# Designing a minibinder for a YlbF family regulator

An arginine on one of the target's helices offers a binder both a positive charge to pair with and a hydrocarbon stem to lean against. The target is a YlbF family regulator from a Lachnospiraceae bacterium, and the binder is a helical protein of 90 residues.

Target sequence: MSSIQKSTEDLIESVKSGAAYRRYRKCEKALKKYPGLSEKLDKLRGDIYRLYDGSNSEELLENTEELQRMYQEMHKIPEVNAYLEAETELILQVRNIYRRLVGEVGIEPPDM

Starting binder: SDKARIKKLVDKIVDVTLKILLKRFRGEATEEEIKEAKEELKKYVEELAKVKGVPPGQLELFRFIAEHIDNEEKLIKIYAALVTFERYNF

The two are predicted to dock like this:
Amino acid sequence: MSSIQKSTEDLIESVKSGAAYRRYRKCEKALKKYPGLSEKLDKLRGDIYRLYDGSNSEELLENTEELQRMYQEMHKIPEVNAYLEAETELILQVRNIYRRLVGEVGIEPPDM
Amino acid sequence: SDKARIKKLVDKIVDVTLKILLKRFRGEATEEEIKEAKEELKKYVEELAKVKGVPPGQLELFRFIAEHIDNEEKLIKIYAALVTFERYNF
């Protein structure tokens, strides 16, 4: 195993043993108490992505008001809010790791 | 290069948005912090709109975020769009 491979595995283990990851996993499990909710969130994310990826369709645009009502209902579920908070924190942690790495090795895009 | 400029602006927009969303989800965002985030996002989106080669859908997404970041009813939609964008663009 290369030195880089070992260090990468150690980093992954550190992330997974950290508070942000453990809270994310706890919230993910709690979300499963609501049948179909994870699938609904995945569908919602996919529909929004297709709208903004340039794959716009009249169907997605016509469904905007229905999507808004679904969002309002979902955020009133405490487990959804906790999950979104925990996911956001973990994403920020991973983004910081990436930013530090590319910055320290000098491959970050130049500043504007 | 235009690609490097797009990447830097998009990274700034994503970072500002995620940080204010985290505070909003925690109930810790002040009105002033939300206002400041909105103005910062509008500035970055305006700069991004001047760069050639930005996919129109991405620009529409970031305009939507900047316009609605202070609207509590749209926070989950903003979050879902941003996390999905991150998943497919990093």
């Amino acid at each position: 195993m290369s030195s880089i491979q070992k260090s990468t595995e150690d980093l992954i283990e550190s992330v997974k043993s950290g508070a942000a990851y453990r809270r994310y996993r706890k919230c993910e499990k709690a979300l499963k108490k609501y049948p179909g909710l994870s699938e609904k969130l995945d569908k919602l994310r996919g529909d929004i992505y297709r709208l903004y990826d340039g794959s716009n369709s009249e169907e997605l645009l016509e469904n905007t008001e229905e999507l808004q009502r679904m969002y309002q209902e979902m955020h009133k579920i405490p487990e959804v809010n906790a999950y979104l908070e925990a996911e956001t924190e973990l994403i920020l942690q991973v983004r910081n790791i990436y930013r530090r790495l590319v910055g320290e090795v000098g491959i970050e895009p130049p500043d504007m | 290069s235009d690609k490097a400029r797009i990447k830097k602006l998009v990274d700034k927009i994503v970072d500002v948005t995620l940080k204010i969303l985290l505070k909003r989800f925690r109930g810790e965002a002040t009105e002033e912090e939300i206002k400041e985030a909105k103005e910062e996002l509008k500035k970055y989106v305006e700069e991004l709109a001047k760069v050639k080669g930005v996919p129109p859908g991405q620009l529409e997404l970031f305009r939507f975020i900047a316009e609605h970041i202070d609207n509590e009813e749209k926070l989950i939609k903003i979050y879902a769009a941003l996390v999905t964008f991150e998943r497919y663009n990093f």

All structures and outcomes here are computed, and none has been confirmed by experiment. Each round changes the incumbent, the best design so far, and is judged against it. When changes come together, their individual roles can only be inferred.

## Round 1: p.Asp15Asn/p.Phe25Lys/p.Leu61Phe

Would this variant hurt the binder's grip on the target?

Result: Yes, predicted binding weakens. On the binder's first helix, Asn15 trades salt bridges to target Arg95 and Arg99 for a hydrogen bond and packing, while Lys25 loses target Leu84. Binder Phe61 still meets target Tyr52, but the pose shifts. The starting design stays.

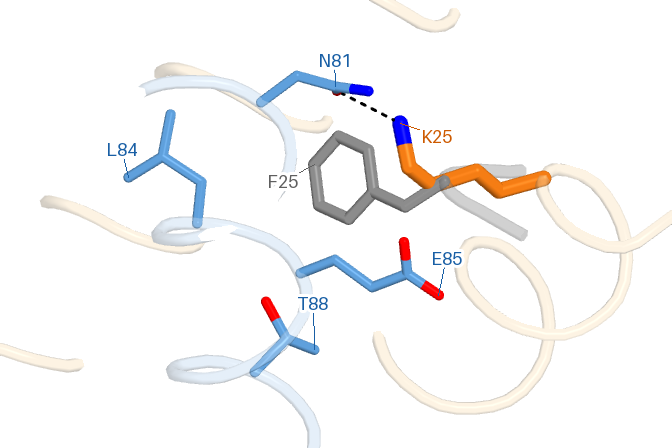
p.Phe25Lys near Asn81, Leu84 and Glu85, with the old side chain gray, the new one orange and target residues blue. The close-ups each come from a single predicted structure, whose polar contacts are dashed; a bond that most other predictions lack is treated as absent in the text.

## Round 2: p.Arg26Tyr/p.Gly57Phe

What is the expected affinity change for this pair?

Result: A large decrease. The model cannot place the binder reliably. Tyrosine lacks the charge that pairs binder Arg26 with target Glu85 and Glu89, and a bulky Phe57 may crowd target Tyr52. Neither change is kept.

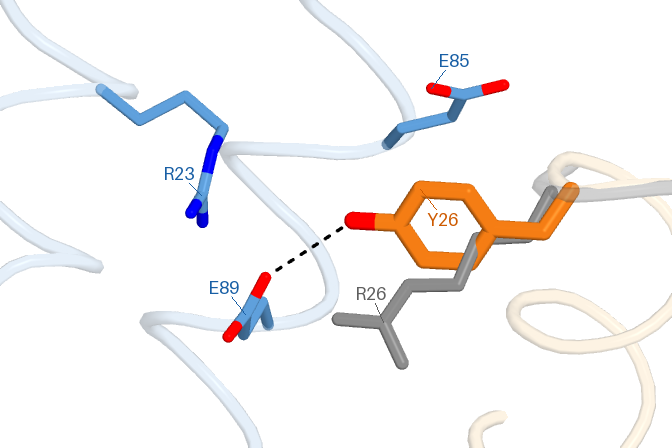
p.Arg26Tyr near target Glu85 and Glu89.

## Round 3: p.Lys8Glu/p.Phe25Ile/p.Phe90Trp

Do these changes disrupt association with the target?

Result: Yes, modelled association suffers. Reversing the charge at binder position 8 removes its salt bridge to target Glu108, and Ile25 loses target Asn81 and Leu84. Binder Trp90 reaches target Ile91 and Val94, apparently without compensating. The incumbent stands.

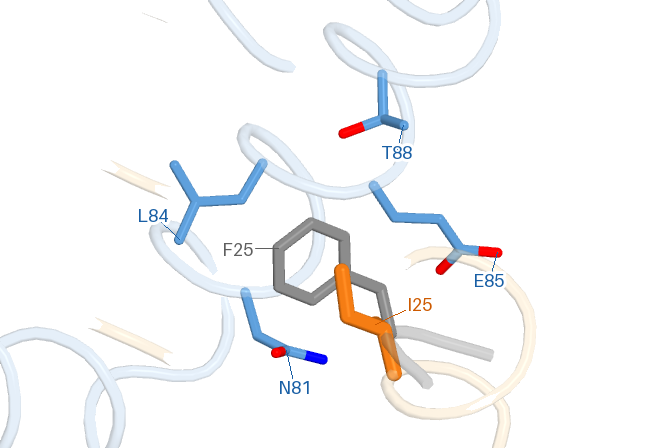
p.Phe25Ile near target Asn81, Leu84 and Glu85.

## Round 4: p.Ala4Met/p.Ala80Gln

Does this pair reduce affinity?

Result: No, predicted affinity seems steady. Binder Met4 only grazes target Pro109. On the fourth helix, Gln80 hydrogen-bonds to target Arg45 and lies against Ile48, yet these contacts bring no clear gain. Neither change is adopted.

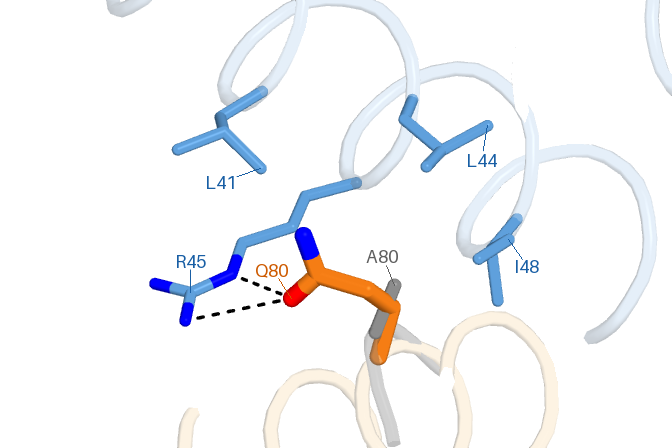
p.Ala80Gln near target Arg45 and Ile48.

## Round 5: p.Arg26His/p.Glu60Ala

Would this variant loosen the binder's hold?

Result: Yes, binding is predicted to weaken. Binder His26 hydrogen-bonds to target Glu85, but the salt bridges to Glu85 and Glu89 vanish, plausibly because histidine is shorter and mostly uncharged. Binder Ala60 loses target Tyr52. The incumbent stays.

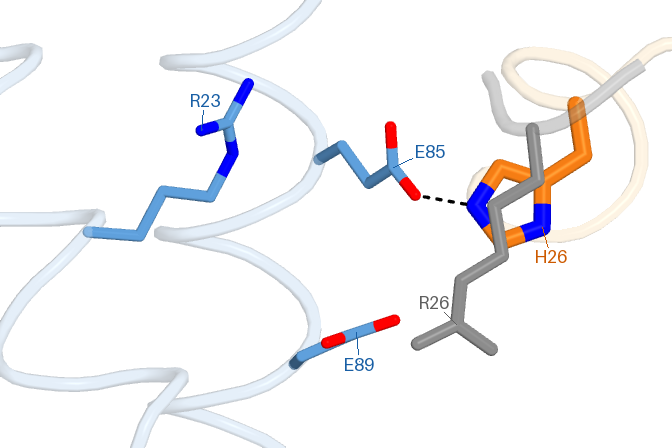
p.Arg26His near target Glu85 and Glu89.

## Round 6: p.Glu60Arg/p.Tyr79His

How is affinity expected to respond?

Result: With a large increase. Binder His79 keeps target Leu84 and hydrogen-bonds to Thr88, where tyrosine bonds to Glu87; the smaller ring may fit better. Binder Arg60 leaves target Tyr52 and only brushes Ser57 and Leu61. The contacts do not fully explain so large a gain. Both changes enter the incumbent.

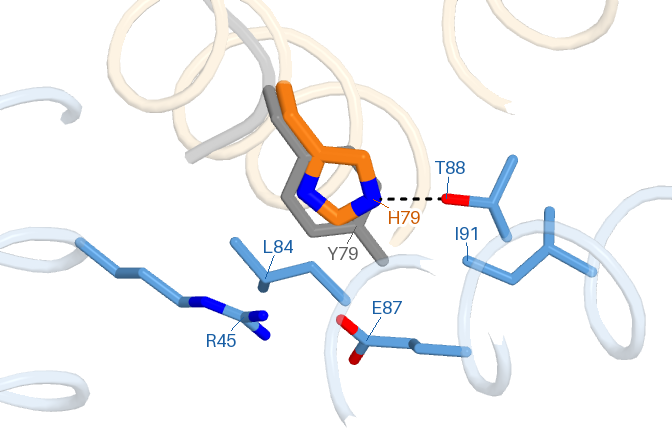
p.Tyr79His near target Leu84, Glu87 and Thr88.

## Round 7: p.Asp11Glu/p.Ile76Arg

Does this pair disrupt association?

Result: No, modelled association is essentially unaffected. Binder Glu11 keeps a salt bridge to target Arg99 but loses that to Arg95 and approaches the like-charged Glu108. Binder Arg76 retains target Tyr71 and His75 but not Leu84. New packing against target Tyr52 may offset these losses. The incumbent remains.

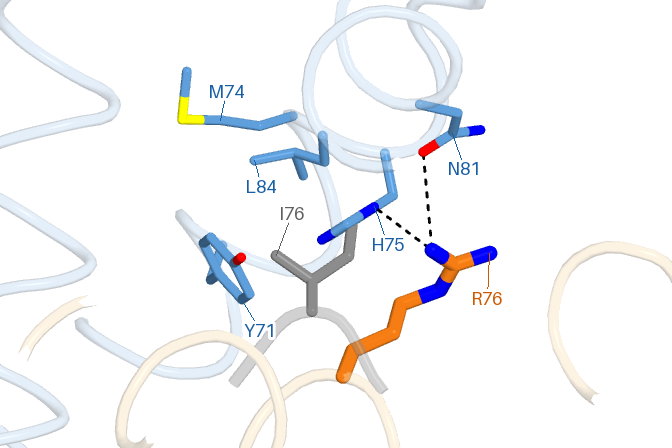
p.Ile76Arg near target Tyr71, His75 and Leu84.

## Round 8: p.Asp15Glu/p.Glu72Leu

Do these changes reduce affinity?

Result: Yes, predicted affinity seems to decrease. The longer binder Glu15 still pairs with target Arg95 and Arg99, and position 72 gives up only a glancing touch on target His75. The contacts leave the decline unexplained, and both changes are dropped.

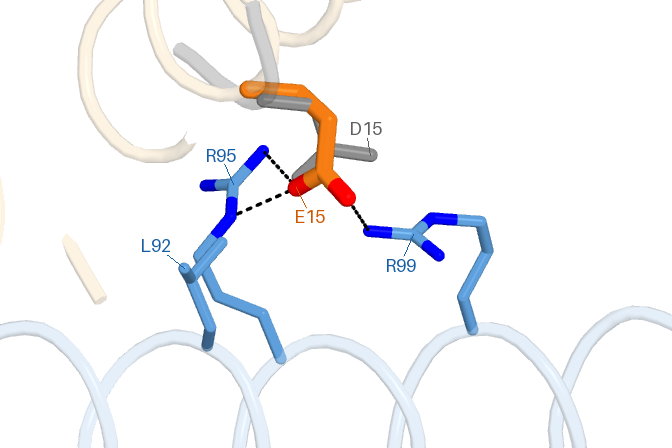
p.Asp15Glu near target Arg95 and Arg99.

## Round 9: p.Ala4Asp/p.Val14Ser/p.Leu18Arg

Would this variant hurt the binder's grip?

Result: Yes, predicted binding weakens sharply, and no reliable pose emerges. In the incumbent, binder Val14 rests against target Arg95, Leu18 covers target Thr88 and Leu92, and Ala4 has no lasting contact. Putting polar and charged groups on this greasy face probably spoils the fit. Nothing is kept.

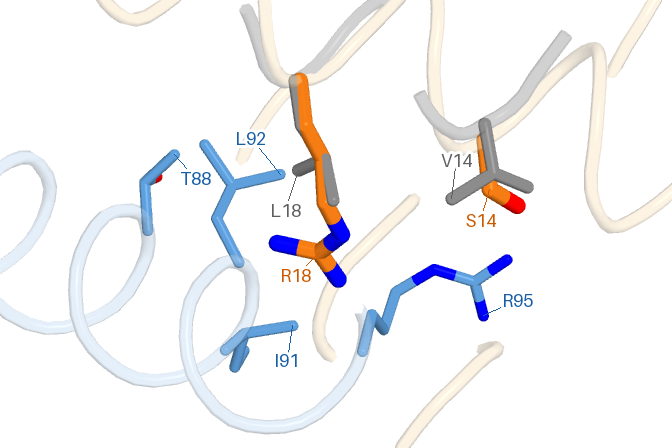
p.Leu18Arg and p.Val14Ser near target Thr88, Leu92 and Arg95.

## Round 10: p.Lys77Ile/p.Leu82Ala/p.Glu86Trp

What is the expected affinity change for this trio?

Result: An increase. Binder position 77 exchanges a hydrogen bond to the backbone of target Leu61 for nonpolar contact with Tyr71. Binder Trp86 gives up a salt bridge to target Arg95 but lies against that residue and Ile91. Position 82 makes no lasting contact either way. Added hydrophobic burial may explain the gain, and all three changes carry forward.

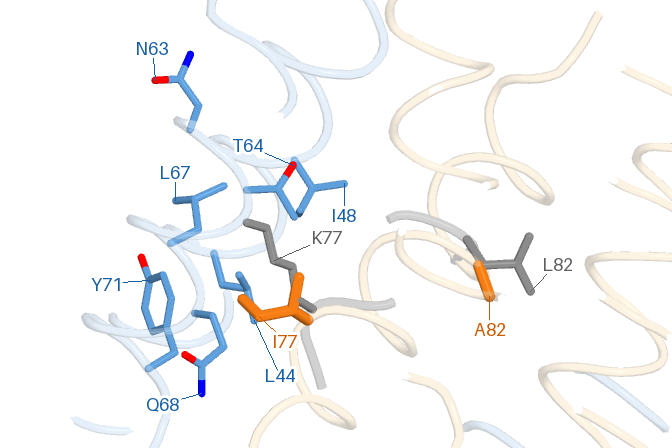
p.Lys77Ile and p.Leu82Ala, with target Ile48, Gln68 and Tyr71.

## Round 11: p.Val14Glu/p.Glu72Tyr/p.Ile77Ser

Do these changes disrupt association?

Result: Yes, association is predicted to suffer. Despite its opposite charge, binder Glu14 only skims target Arg95, and neighbouring binder Asp15 loses its bridge to that arginine. Small, polar Ser77 leaves target Tyr71 for Ile48, while Tyr72 hardly reaches the target. The incumbent holds.

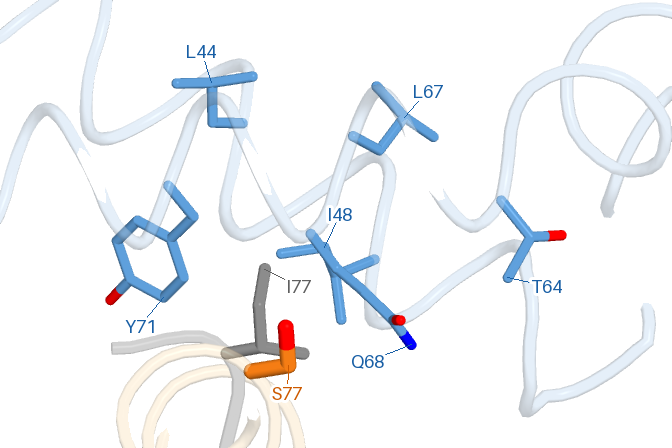
p.Ile77Ser near target Ile48 and Tyr71.

## Round 12: p.Leu22Arg/p.Phe85Tyr

Does this pair reduce affinity?

Result: Yes, computed affinity seems to fall. Binder Arg22 gains a salt bridge to target Glu89 but loses leucine's contact with Glu85 and Thr88, suggesting that snug packing matters more here. Binder Tyr85 meets target Tyr52 as phenylalanine does. Both changes are discarded.

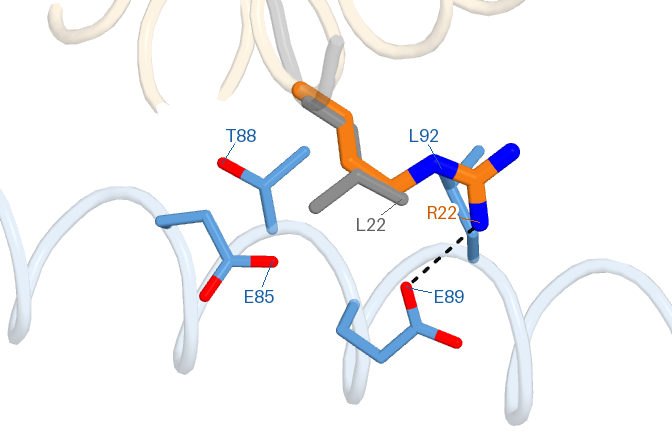
p.Leu22Arg near target Glu85, Thr88, Glu89 and Leu92.

## Round 13: p.Arg60Phe/p.Asn89Gly

Would this variant hurt the binder's hold?

Result: No, predicted binding improves. On the third helix, Arg60 contacts only target Leu61, whereas Phe60 spreads across Leu51, Leu61 and Thr64, a largely nonpolar patch that should suit an aromatic ring. Binder loop position 89 just grazes target Tyr52 before and after. This variant becomes the incumbent.

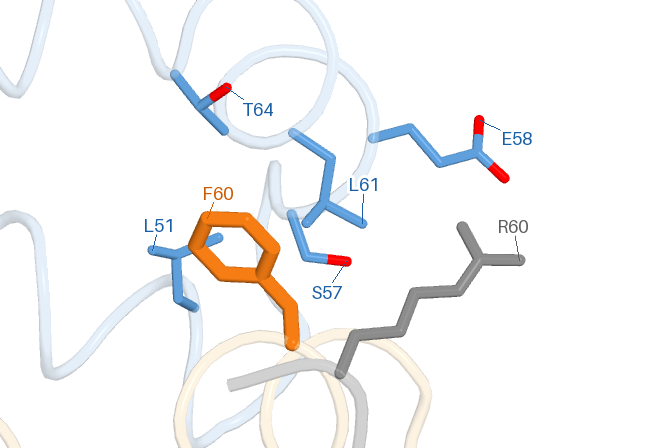
p.Arg60Phe near target Leu51, Leu61 and Thr64.

## Round 14: p.Phe25Tyr/p.Phe90Met

What is the expected affinity change for this pair?

Result: None to speak of. Binder Tyr25 keeps an aromatic ring against target Leu84 and Glu85, though the backbone hydrogen bond to Asn81 goes. Position 90 has no lasting contact with either side chain. The incumbent stays.

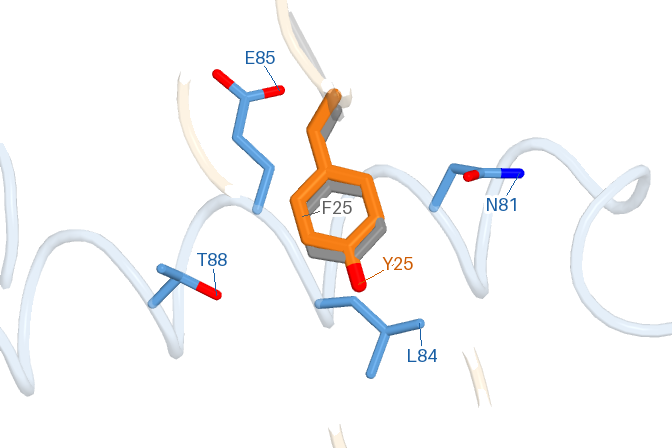
p.Phe25Tyr near target Asn81, Leu84 and Glu85.

## Round 15: p.Ile77Lys/p.His79Tyr/p.Gly89Asn

Do these reversions disrupt association?

Result: Yes, modelled association is severely disrupted. Binder Lys77 leaves target Gln68 and Tyr71 for Leu67, and Tyr79 bonds to target Glu87 instead of Thr88. Asn89 remains peripheral, while binder Phe60 loses target Leu51 and Thr64. This fits a role for Ile77 and His79 without isolating either. The reversions are rejected.

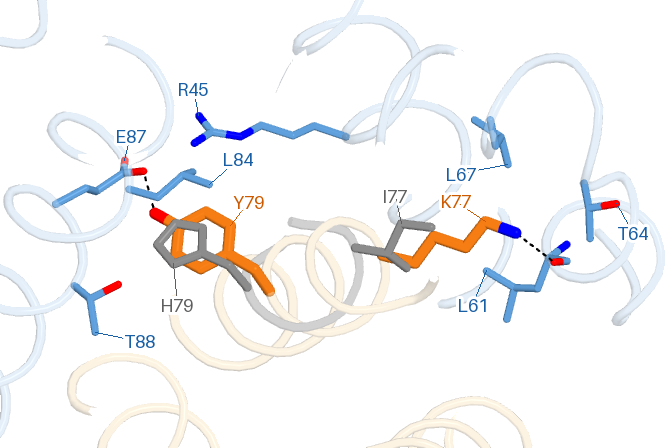
p.Ile77Lys and p.His79Tyr near target Leu67, Leu84, Glu87 and Thr88.

## Round 16: p.Ile76His/p.Tyr88Lys

Does this pair reduce affinity?

Result: No, predicted affinity seems steady. Binder His76 loses target Leu41, Leu44 and Leu84 but hydrogen-bonds to the backbone of Tyr71, perhaps an even trade. Binder Lys88 still lies against target Tyr49 and Tyr52, though its backbone hydrogen bond goes. Neither change is adopted.

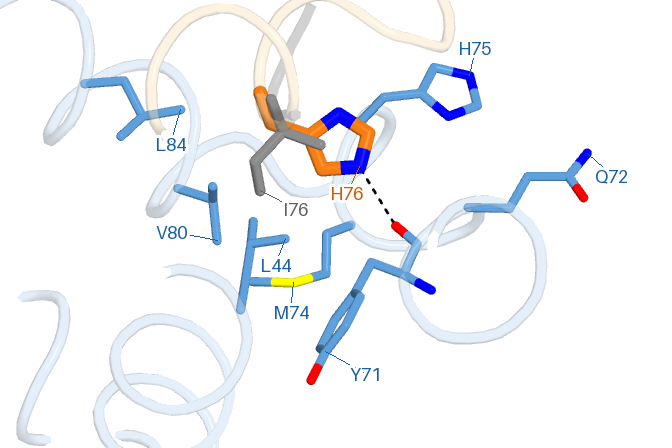
p.Ile76His near target Leu44, Tyr71 and Leu84.

## Round 17: p.Phe25Tyr/p.Glu72Asn

Would this variant hurt the binder's grip?

Result: No, predicted binding holds steady. Binder Tyr25 again preserves packing against target Leu84 and Glu85 while losing the bond to Asn81. Like the glutamate, binder Asn72 only brushes target His75. The incumbent remains.

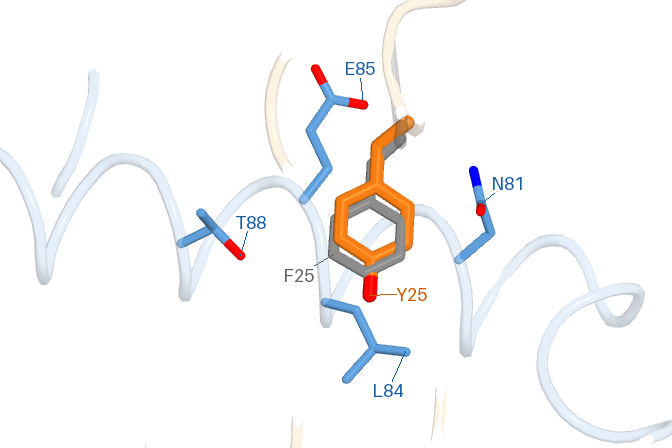
p.Phe25Tyr near target Asn81, Leu84 and Glu85.

## The resulting design

The best design comes from round 13 and differs from the start by p.Glu60Phe/p.Lys77Ile/p.Tyr79His/p.Leu82Ala/p.Glu86Trp/p.Asn89Gly. It is predicted to bind far better, with a confidently modelled interface.

Final binder: SDKARIKKLVDKIVDVTLKILLKRFRGEATEEEIKEAKEELKKYVEELAKVKGVPPGQLFLFRFIAEHIDNEEKLIIIHAAAVTFWRYGF

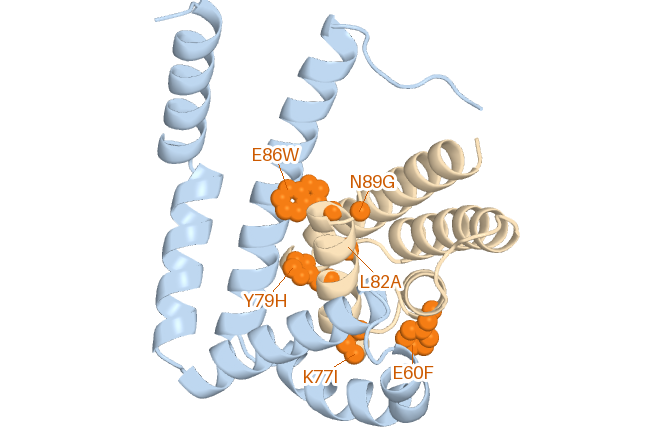
The final complex, with the target pale blue, the binder pale orange and side chains that differ from the start as orange spheres.

## What this target wants

Along the binder's first helix, the predictions favor aspartates at 11 and 15 facing target Arg95 and Arg99, and arginine at 26 facing Glu85 and Glu89. They also favor nonpolar Val14, Leu18 and Leu22, with either phenylalanine or tyrosine at 25 against target Leu84.

On the third and fourth helices, they favor binder Phe60 on target Leu51 and Leu61, Ile77 on Tyr71, Trp86 on Ile91 and Arg95, and His79 bonding to Thr88. Binder positions 76 and 88 contact the target but tolerate the substitutions tried.

Since every change is tested in company, these preferences remain inferences. The predictions argue against removing the charges at binder positions 15 and 26, placing polar or charged side chains at 14, 18, 22 or 77, and assuming that a new salt bridge repays lost packing.